# Fitting a two-helix minibinder to a DUF6973 protein

Exposed tryptophans and aliphatic side chains offer a binder something to bury, but charged neighbours complicate the offer: covering a charge costs hydration, which new interactions must repay. That is the problem posed by this DUF6973 domain-containing protein from Streptomyces.

Target sequence: MWHEAVACAKYFYVCLDVAADSVWAAKQAKKTYSNSNKQNAYRHRIWQAIMTWHFGSKIAKAFGDAHEKKHKKSKKKSQREDSRVDFINNKVGRSIGSKITAWTMWGAKDAACKRCKKALKNGKLAMRR

Starting binder, 72 residues: MELTPEQERALRKARARRKVLAEDDRGHRKKREVYDDPGLSFDEKAETAAEIADASVRRQGELEEEYRREEQ

The two are predicted to dock like this:
Amino acid sequence: MWHEAVACAKYFYVCLDVAADSVWAAKQAKKTYSNSNKQNAYRHRIWQAIMTWHFGSKIAKAFGDAHEKKHKKSKKKSQREDSRVDFINNKVGRSIGSKITAWTMWGAKDAACKRCKKALKNGKLAMRR
Amino acid sequence: MELTPEQERALRKARARRKVLAEDDRGHRKKREVYDDPGLSFDEKAETAAEIADASVRRQGELEEEYRREEQ
Repeated sequence: MWHEAVACAKYFYVCLDVAADSVWAAKQAKKTYSNSNKQNAYRHRIWQAIMTWHFGSKIAKAFGDAHEKKHKKSKKKSQREDSRVDFINNKVGRSIGSKITAWTMWGAKDAACKRCKKALKNGKLAMRR
Repeated sequence: MELTPEQERALRKARARRKVLAEDDRGHRKKREVYDDPGLSFDEKAETAAEIADASVRRQGELEEEYRREEQ
């Protein structure tokens, strides 16, 4: 949160896009899965895929890492495991996003959703155990 | 002037693509208006932008489906 706030003071419109993409990803995951572990895995993956298509892997990774920082040093095992799973899914999302060649946001979001759903179906999404 | 069926299909496809791109552009303009609205908080801007994006994605999908039905 603090790290995101500092970056957002300098890159305000970029941060609004990042937040809007995050809200979108959360809504899409709720529409696609009822299972909370699948929702979380899918949400992180499509968010990072769209971020990568939008801004490239370096920017997507910076925001993804900042987002997960609050759980990385938690004394609770479940929160540390959530953070580890989230880092894995963010990396997979960036890989998928780097291969999307769509010209429009609609095309990119459609591709991200389909490819990330296929990956979850094939057991390639990391989930908390 | 009479166009071949192939030429007519190409023109319909190009027109359909232009409609999708125009809708995408319209969504971005609406998003920018929200970002520039001083009456909205950061979180309100993000939530509203996400809604605009979702609506735009839906309308673009409807335009694509309309094209596909016309080509049946």

All structures and binding outcomes here come from computed models of the complex, not from measurement. Each step modifies the parent, the best design so far. Residues belong to the binder unless assigned to the target.

## Step 1: Gln7 to Glu, Asp24 to Glu, Asp36 to Gly, Ala53 to Asp

The starting binder has no reliable placement, so these residues have no known partners. In this binder, the four substitutions are predicted to boost binding greatly, and the variant becomes the parent.

Glu24, in helix 1, lies against target Thr104 and Met105 and hydrogen-bonds to the latter's backbone, perhaps thanks to its extra methylene. Asp53, in helix 2, touches target Met105 but sits near the like-charged target Asp21. Gly36 grazes target Tyr13, and Glu7 has no lasting partner. No substitution can be credited alone.

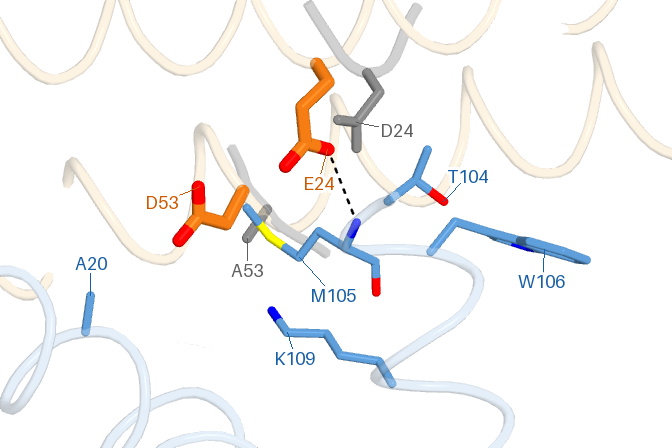
Asp24 to Glu and Ala53 to Asp near target Thr104 and Met105, with old side chains gray, new ones orange and target residues blue. Each close-up shows one of several predicted models, with close polar atoms joined by dashes; some don't hold up in repeat predictions, and the text doesn't count them.

## Step 2: Phe42 to Ala, Ala50 to Phe

In helix 2, Phe42 covers target Cys15, Leu16 and Ala19, while Ala50 meets target Ala20 and Val23. Under this variant, the predicted interaction is strongly disfavoured. No dependable pose remains, plausibly because one site loses hydrophobic cover while the other becomes crowded.

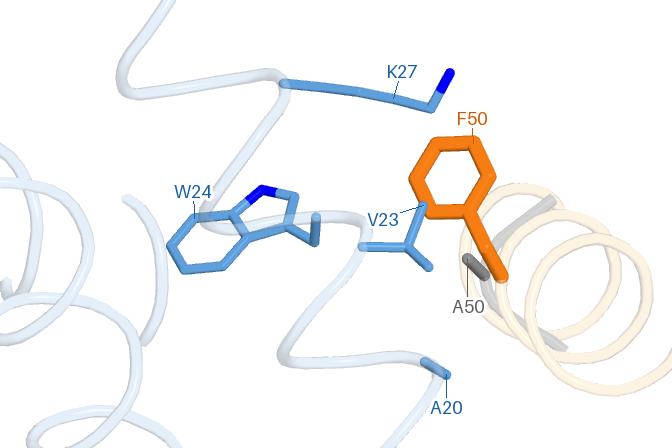
Ala50 to Phe beside target Ala20, Val23, Trp24 and Lys27.

## Step 3: Glu24 to Phe, Ala46 to Ile

Glu24 bonds to the target Met105 backbone, and Ala46 rests on target Ala19. My guess, from the models, is that the pair weakens binding sharply. The placement becomes uncertain. Phenylalanine cannot make that hydrogen bond, and isoleucine may be too bulky for an alanine-to-alanine contact.

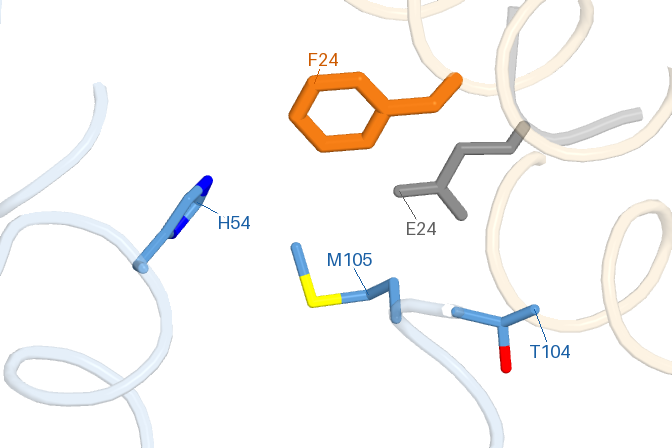
Glu24 to Phe near target His54, Thr104 and Met105.

## Step 4: Glu7 to Gln, Arg17 to Ala, Ala50 to Arg, Asp53 to Gln

Glu7 is free, Arg17 leans on target Trp103, Ala50 faces target Ala20 and Val23, and Asp53 touches target Met105. Predicted binding strength seems far lower than for the parent. The binder has no settled position. Crowding by Arg50 could mask any benefit of removing the charge near target Asp21.

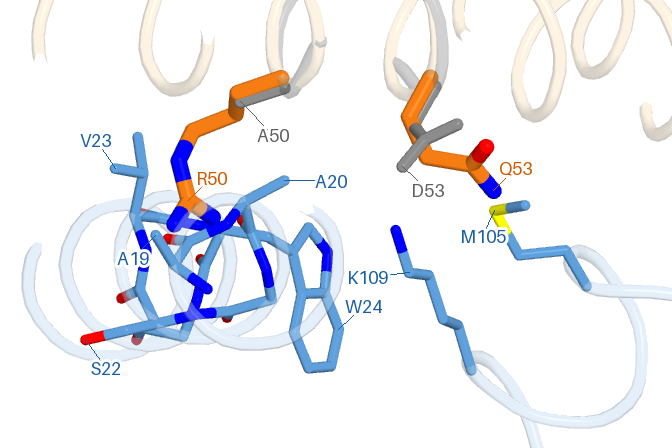
Asp53 to Gln and Ala50 to Arg, overlaid on the parent's pose near target Ala20, Asp21, Val23 and Met105.

## Step 5: Lys45 to Trp, Gln60 to Lys

Lys45 contacts target Leu16. Gln60 lies against target Trp106 and hydrogen-bonds to its backbone. Under these substitutions, the modelled interface becomes much weaker. With no trustworthy pose, we can only suspect excess bulk at 45 or the loss of an amide that both donates and accepts hydrogen bonds.

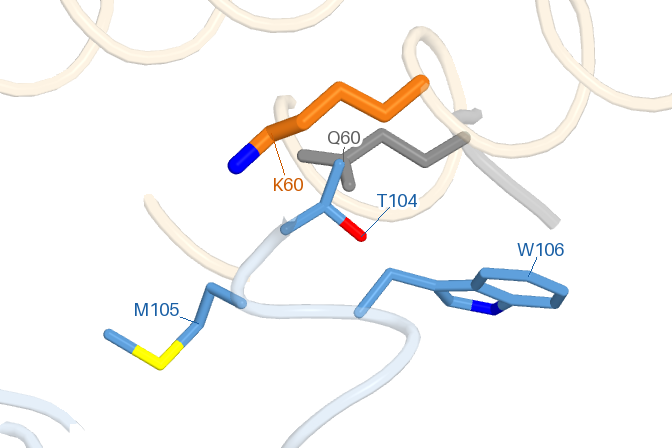
Gln60 to Lys beside target Thr104, Met105 and Trp106.

## Step 6: Leu21 to Ile, Glu24 to Lys

Leu21 touches target Trp103 and Thr104; Glu24 touches target Thr104 and Met105. In this binder, the pair is predicted to reduce binding greatly. Neither replacement keeps a stable contact, and Gln60 shifts its bond to target Met105. Altered branching and reversed charge may each loosen helix 1.

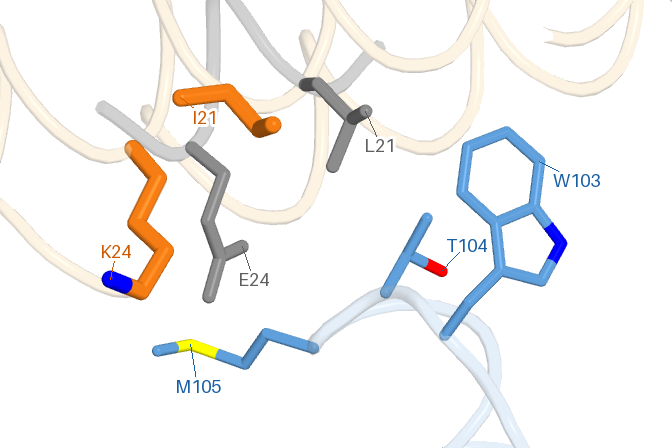
Glu24 to Lys and Leu21 to Ile near target Trp103, Thr104 and Met105.

## Step 7: Arg17 to Gln, Glu65 to Gln

Arg17 rests on target Trp103, while Glu65 has no regular partner. Under this variant, the computed interaction is favoured, and both substitutions carry forward.

Gln17 still meets target Trp103, and Gln65 brushes target Trp106. The binder shifts: Ala49 reaches target Leu16, Val57 reaches target Lys109, and Gln60 bonds to the target Met105 backbone. Glu24 loses its bond there, and Tyr35 leaves target Asp17. The gain may come from this reseating.

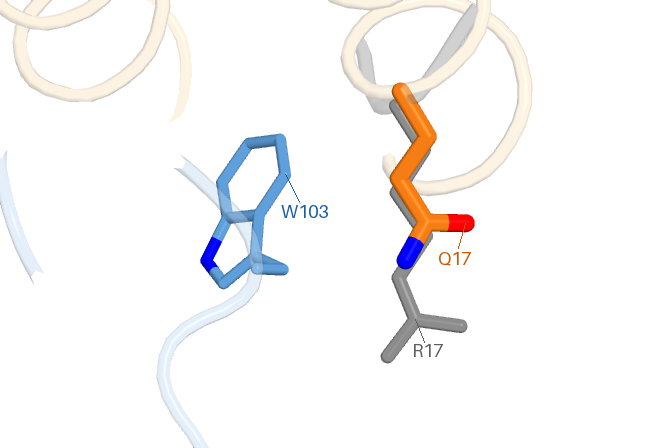
Arg17 to Gln beside target Trp103, with the old binder overlaid on the new pose.

## Step 8: Lys13 to Phe, Tyr67 to Phe

Lys13 makes no consistent contact, and Tyr67 lies against target Trp103. My guess, from the models, is that the pair strengthens binding, so this becomes the parent.

Phe13 now meets target Trp103, while Phe67 only skims it and Phe42 leaves target Trp2. An aromatic ring plausibly covers the exposed indole better than a flexible, charged lysine.

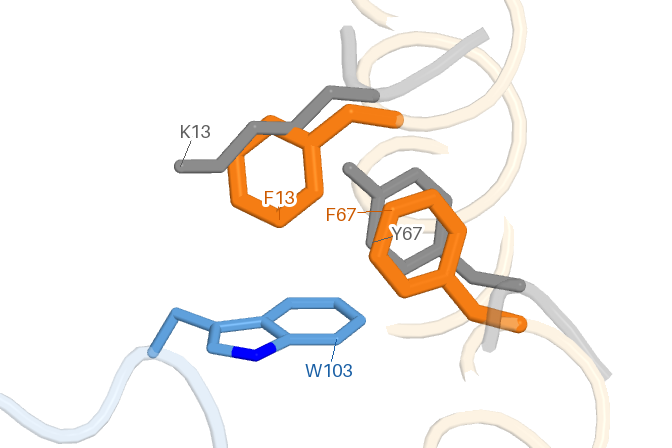
Tyr67 to Phe and Lys13 to Phe around target Trp103.

## Step 9: Arg26 to Glu, Glu64 to Gln

Arg26 has no steady partner. Glu64 contacts target Trp103, Thr104 and Trp106, hydrogen-bonding to the threonine. Computed binding strength seems far below the parent's.

Glu26 remains free, and Gln64 keeps only target Trp106. Glu24 regains its backbone bond, but Phe13, Ala16 and Val20 all leave target Trp103. The carboxylate, a stronger acceptor than an amide, may hold this loop against the binder.

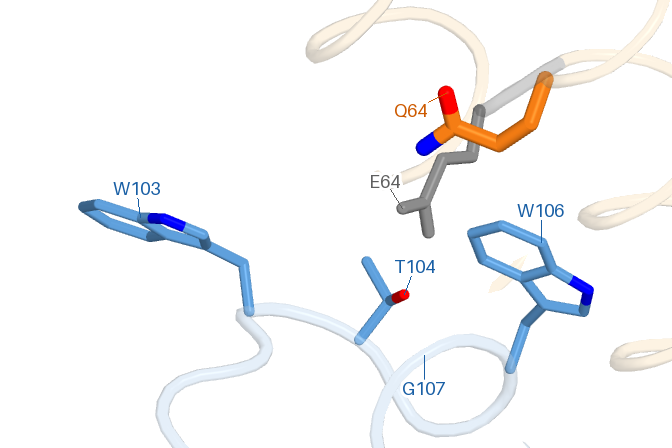
Glu64 to Gln beside target Trp103, Thr104, Trp106 and Gly107.

## Step 10: Lys45 to Glu, Gly61 to Trp

Lys45 just reaches target Leu16, and Gly61 grazes target Trp106. Under these substitutions, the predicted interface becomes much weaker. No clear pose emerges. An indole may not fit where glycine allows close approach, though the charge reversal could also matter.

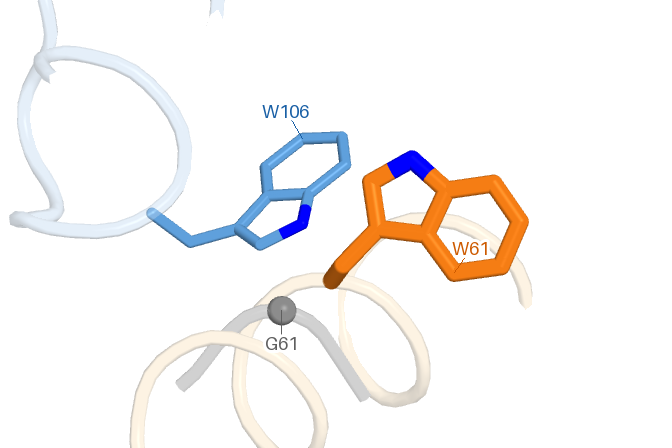
Gly61 to Trp, overlaid on the parent's pose beside target Trp106.

## Step 11: Val20 to Phe, Glu64 to Ser

Both old residues contact target Trp103 and Thr104, and Glu64 also meets target Trp106. In this binder, the pair is expected to reduce binding severely.

Phe20 keeps both partners, but Ser64 retains only target Trp106. Phe13 and Ala16 leave target Trp103, and Glu47 loses its salt bridge to target Lys27. As in step 9, the missing bond to target Thr104 is a likely contributor.

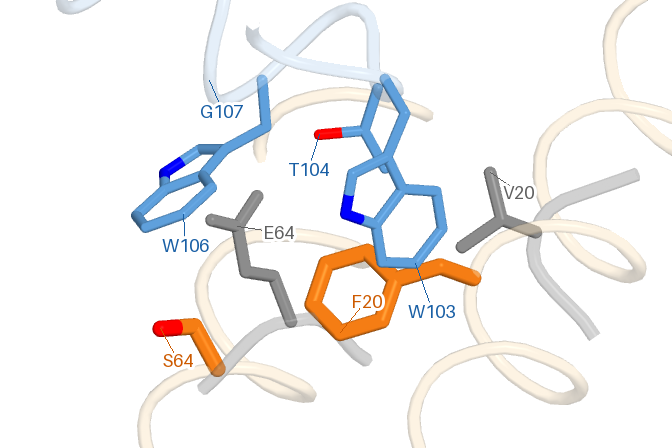
Glu64 to Ser and Val20 to Phe near target Trp103, Thr104 and Trp106.

## Step 12: Lys31 to Gln, Ala50 to Val

Lys31 forms a salt bridge with target Asp17, and Ala50 sits against target Ala20 and Val23. Under this variant, the modelled interaction is heavily disfavoured. The pose becomes unreliable. Glutamine forfeits the ion pair, and even valine may be too large at 50.

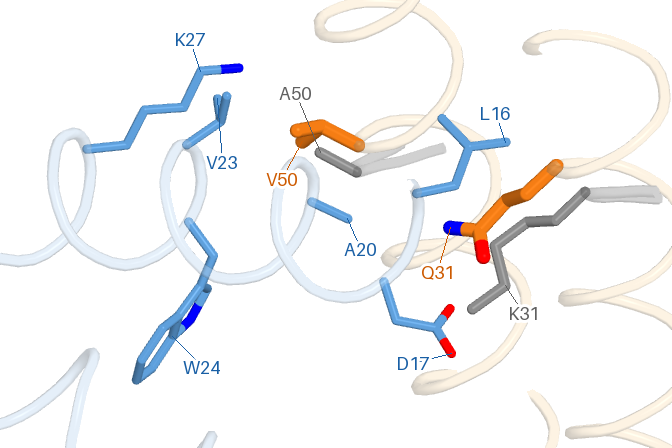
Ala50 to Val and Lys31 to Gln near target Asp17, Ala20 and Val23.

## Step 13: Gly36 to Asp, Phe67 to Tyr

Gly36 has no lasting contact, and Phe67 skims target Trp103. My guess, from the models, is that these reversions leave binding essentially unchanged, so the parent stays.

Asp36 is free, Tyr67 settles against target Trp103, and Glu47 meets target Val23. Both positions appear tolerant, which points to Phe13 as the likelier source of the gain in step 8.

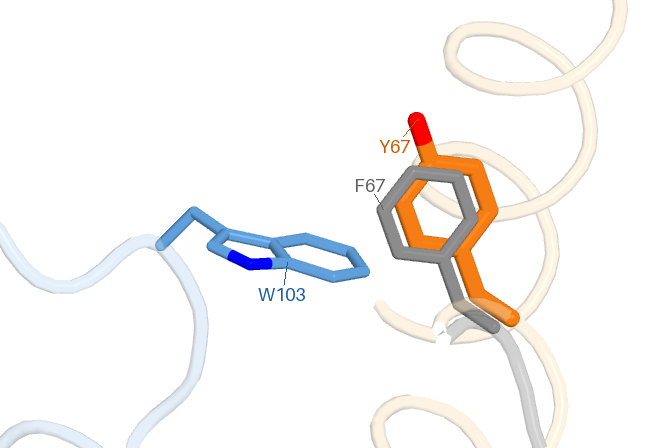
Phe67 to Tyr beside target Trp103.

## Step 14: Lys45 to Ala, Ala49 to Leu

Lys45 brushes target Leu16, and Ala49 rests on it. Predicted binding strength seems much lower than for the parent.

Both replacements contact target Leu16, and Leu49 also reaches target Ala20. Yet Phe13, Ala16 and Val20 leave target Trp103. Extra bulk may tilt the binder, trading distant contacts for local ones.

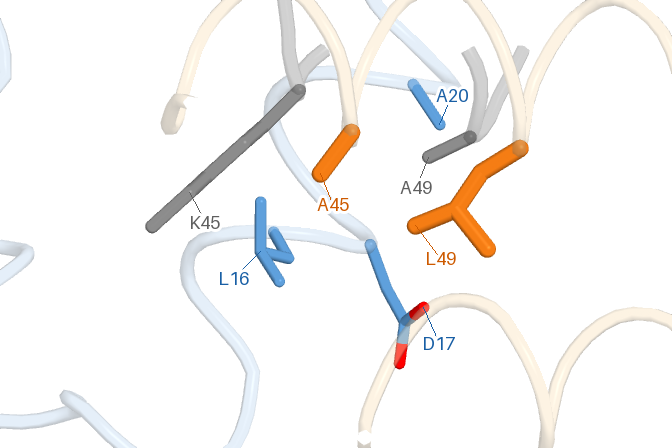
Ala49 to Leu and Lys45 to Ala near target Leu16, Asp17 and Ala20.

## Step 15: Glu47 to Phe, Gln60 to Trp

Glu47 pairs with target Lys27, and Gln60 bonds to the target Met105 backbone. Under these substitutions, the computed interface becomes far weaker.

Phe47 hardly reaches target Val23, while Trp60 contacts target Trp106, Gly107 and Asp110. The binder moves, pulling Phe13 and Ala16 off target Trp103. The new packing apparently cannot replace two polar anchors.

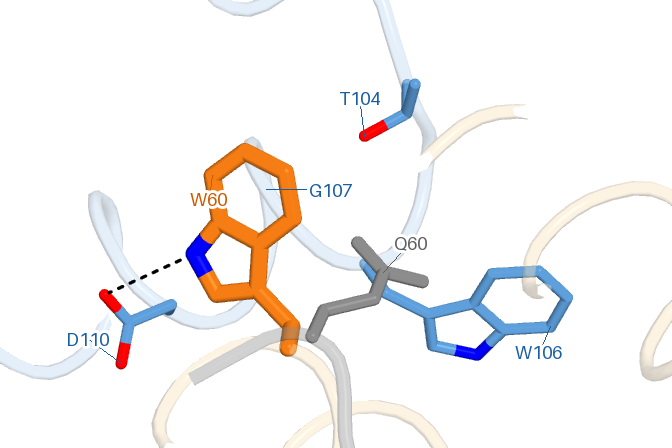
Gln60 to Trp near target Trp106, Gly107 and Asp110, with the old binder overlaid on the new pose.

## Step 16: Tyr35 to Glu, Ala50 to Gln, Asp54 to Ser, Gln60 to Arg

Tyr35 covers target Leu16, Ala50 meets target Ala20 and Val23, Asp54 grazes target Trp24, and Gln60 makes its backbone bond. In this binder, the set is predicted to reduce binding greatly. No credible pose survives. Polar groups at two hydrophobic contacts are plausible causes, as is losing the Gln60 amide.

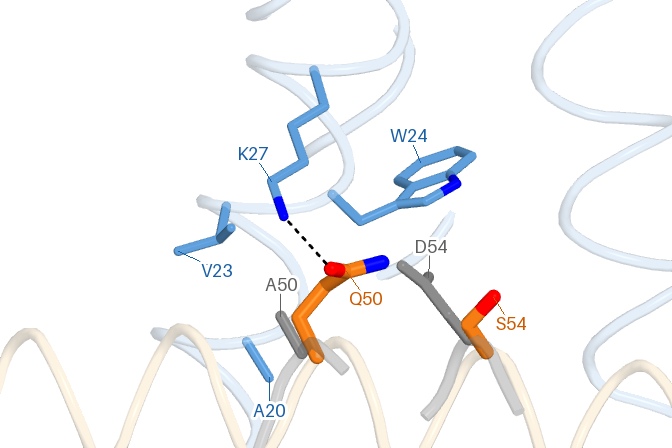
Ala50 to Gln and Asp54 to Ser near target Ala20, Val23, Trp24 and Lys27.

## What this target wants from a binder

The best design comes from step 8 and carries the substitutions of steps 1, 7 and 8. Its interface is confidently modelled, and its predicted binding is far better than the start's.

Final binder: MELTPEEERALRFARAQRKVLAEEDRGHRKKREVYGDPGLSFDEKAETAAEIDDASVRRQGELEQEFRREEQ

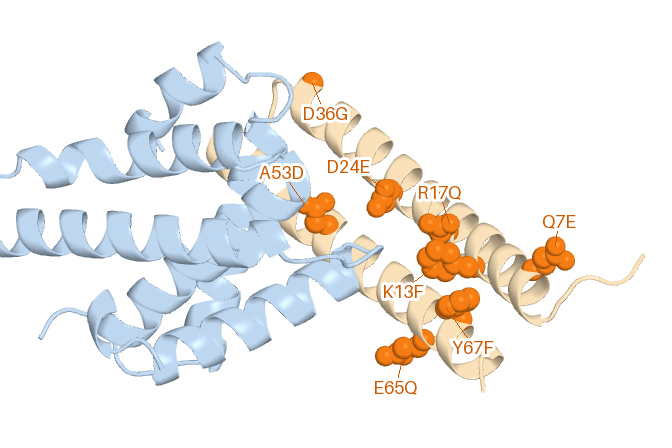
The final complex, with the target pale blue, the binder pale orange and side chains that differ from the start as orange spheres.

At the target's loop, the predictions favor surrounding Trp103 with the binder's aromatic Phe13, together with Ala16, Gln17 and Val20. Glu64 supplies a carboxylate for target Thr104, Gln60 an amide for the target Met105 backbone, and Val57 nonpolar cover for target Met105, Trp106 and Lys109.

Along the target helix spanning Cys15 to Lys27, they favor small side chains at binder positions 46, 49 and 50, flanked by aromatic Tyr35 and Phe42. Lys31 and Glu47 complement target Asp17 and Lys27. Asp53 remains near target Asp21, with no evidence that this pairing helps.

Since substitutions always come in groups, individual preferences remain inferences. The predictions argue against enlarging the three alanines, replacing Lys45, Gln60 or Glu64, breaking the salt bridges, or gaining local contacts at the cost of those around target Trp103.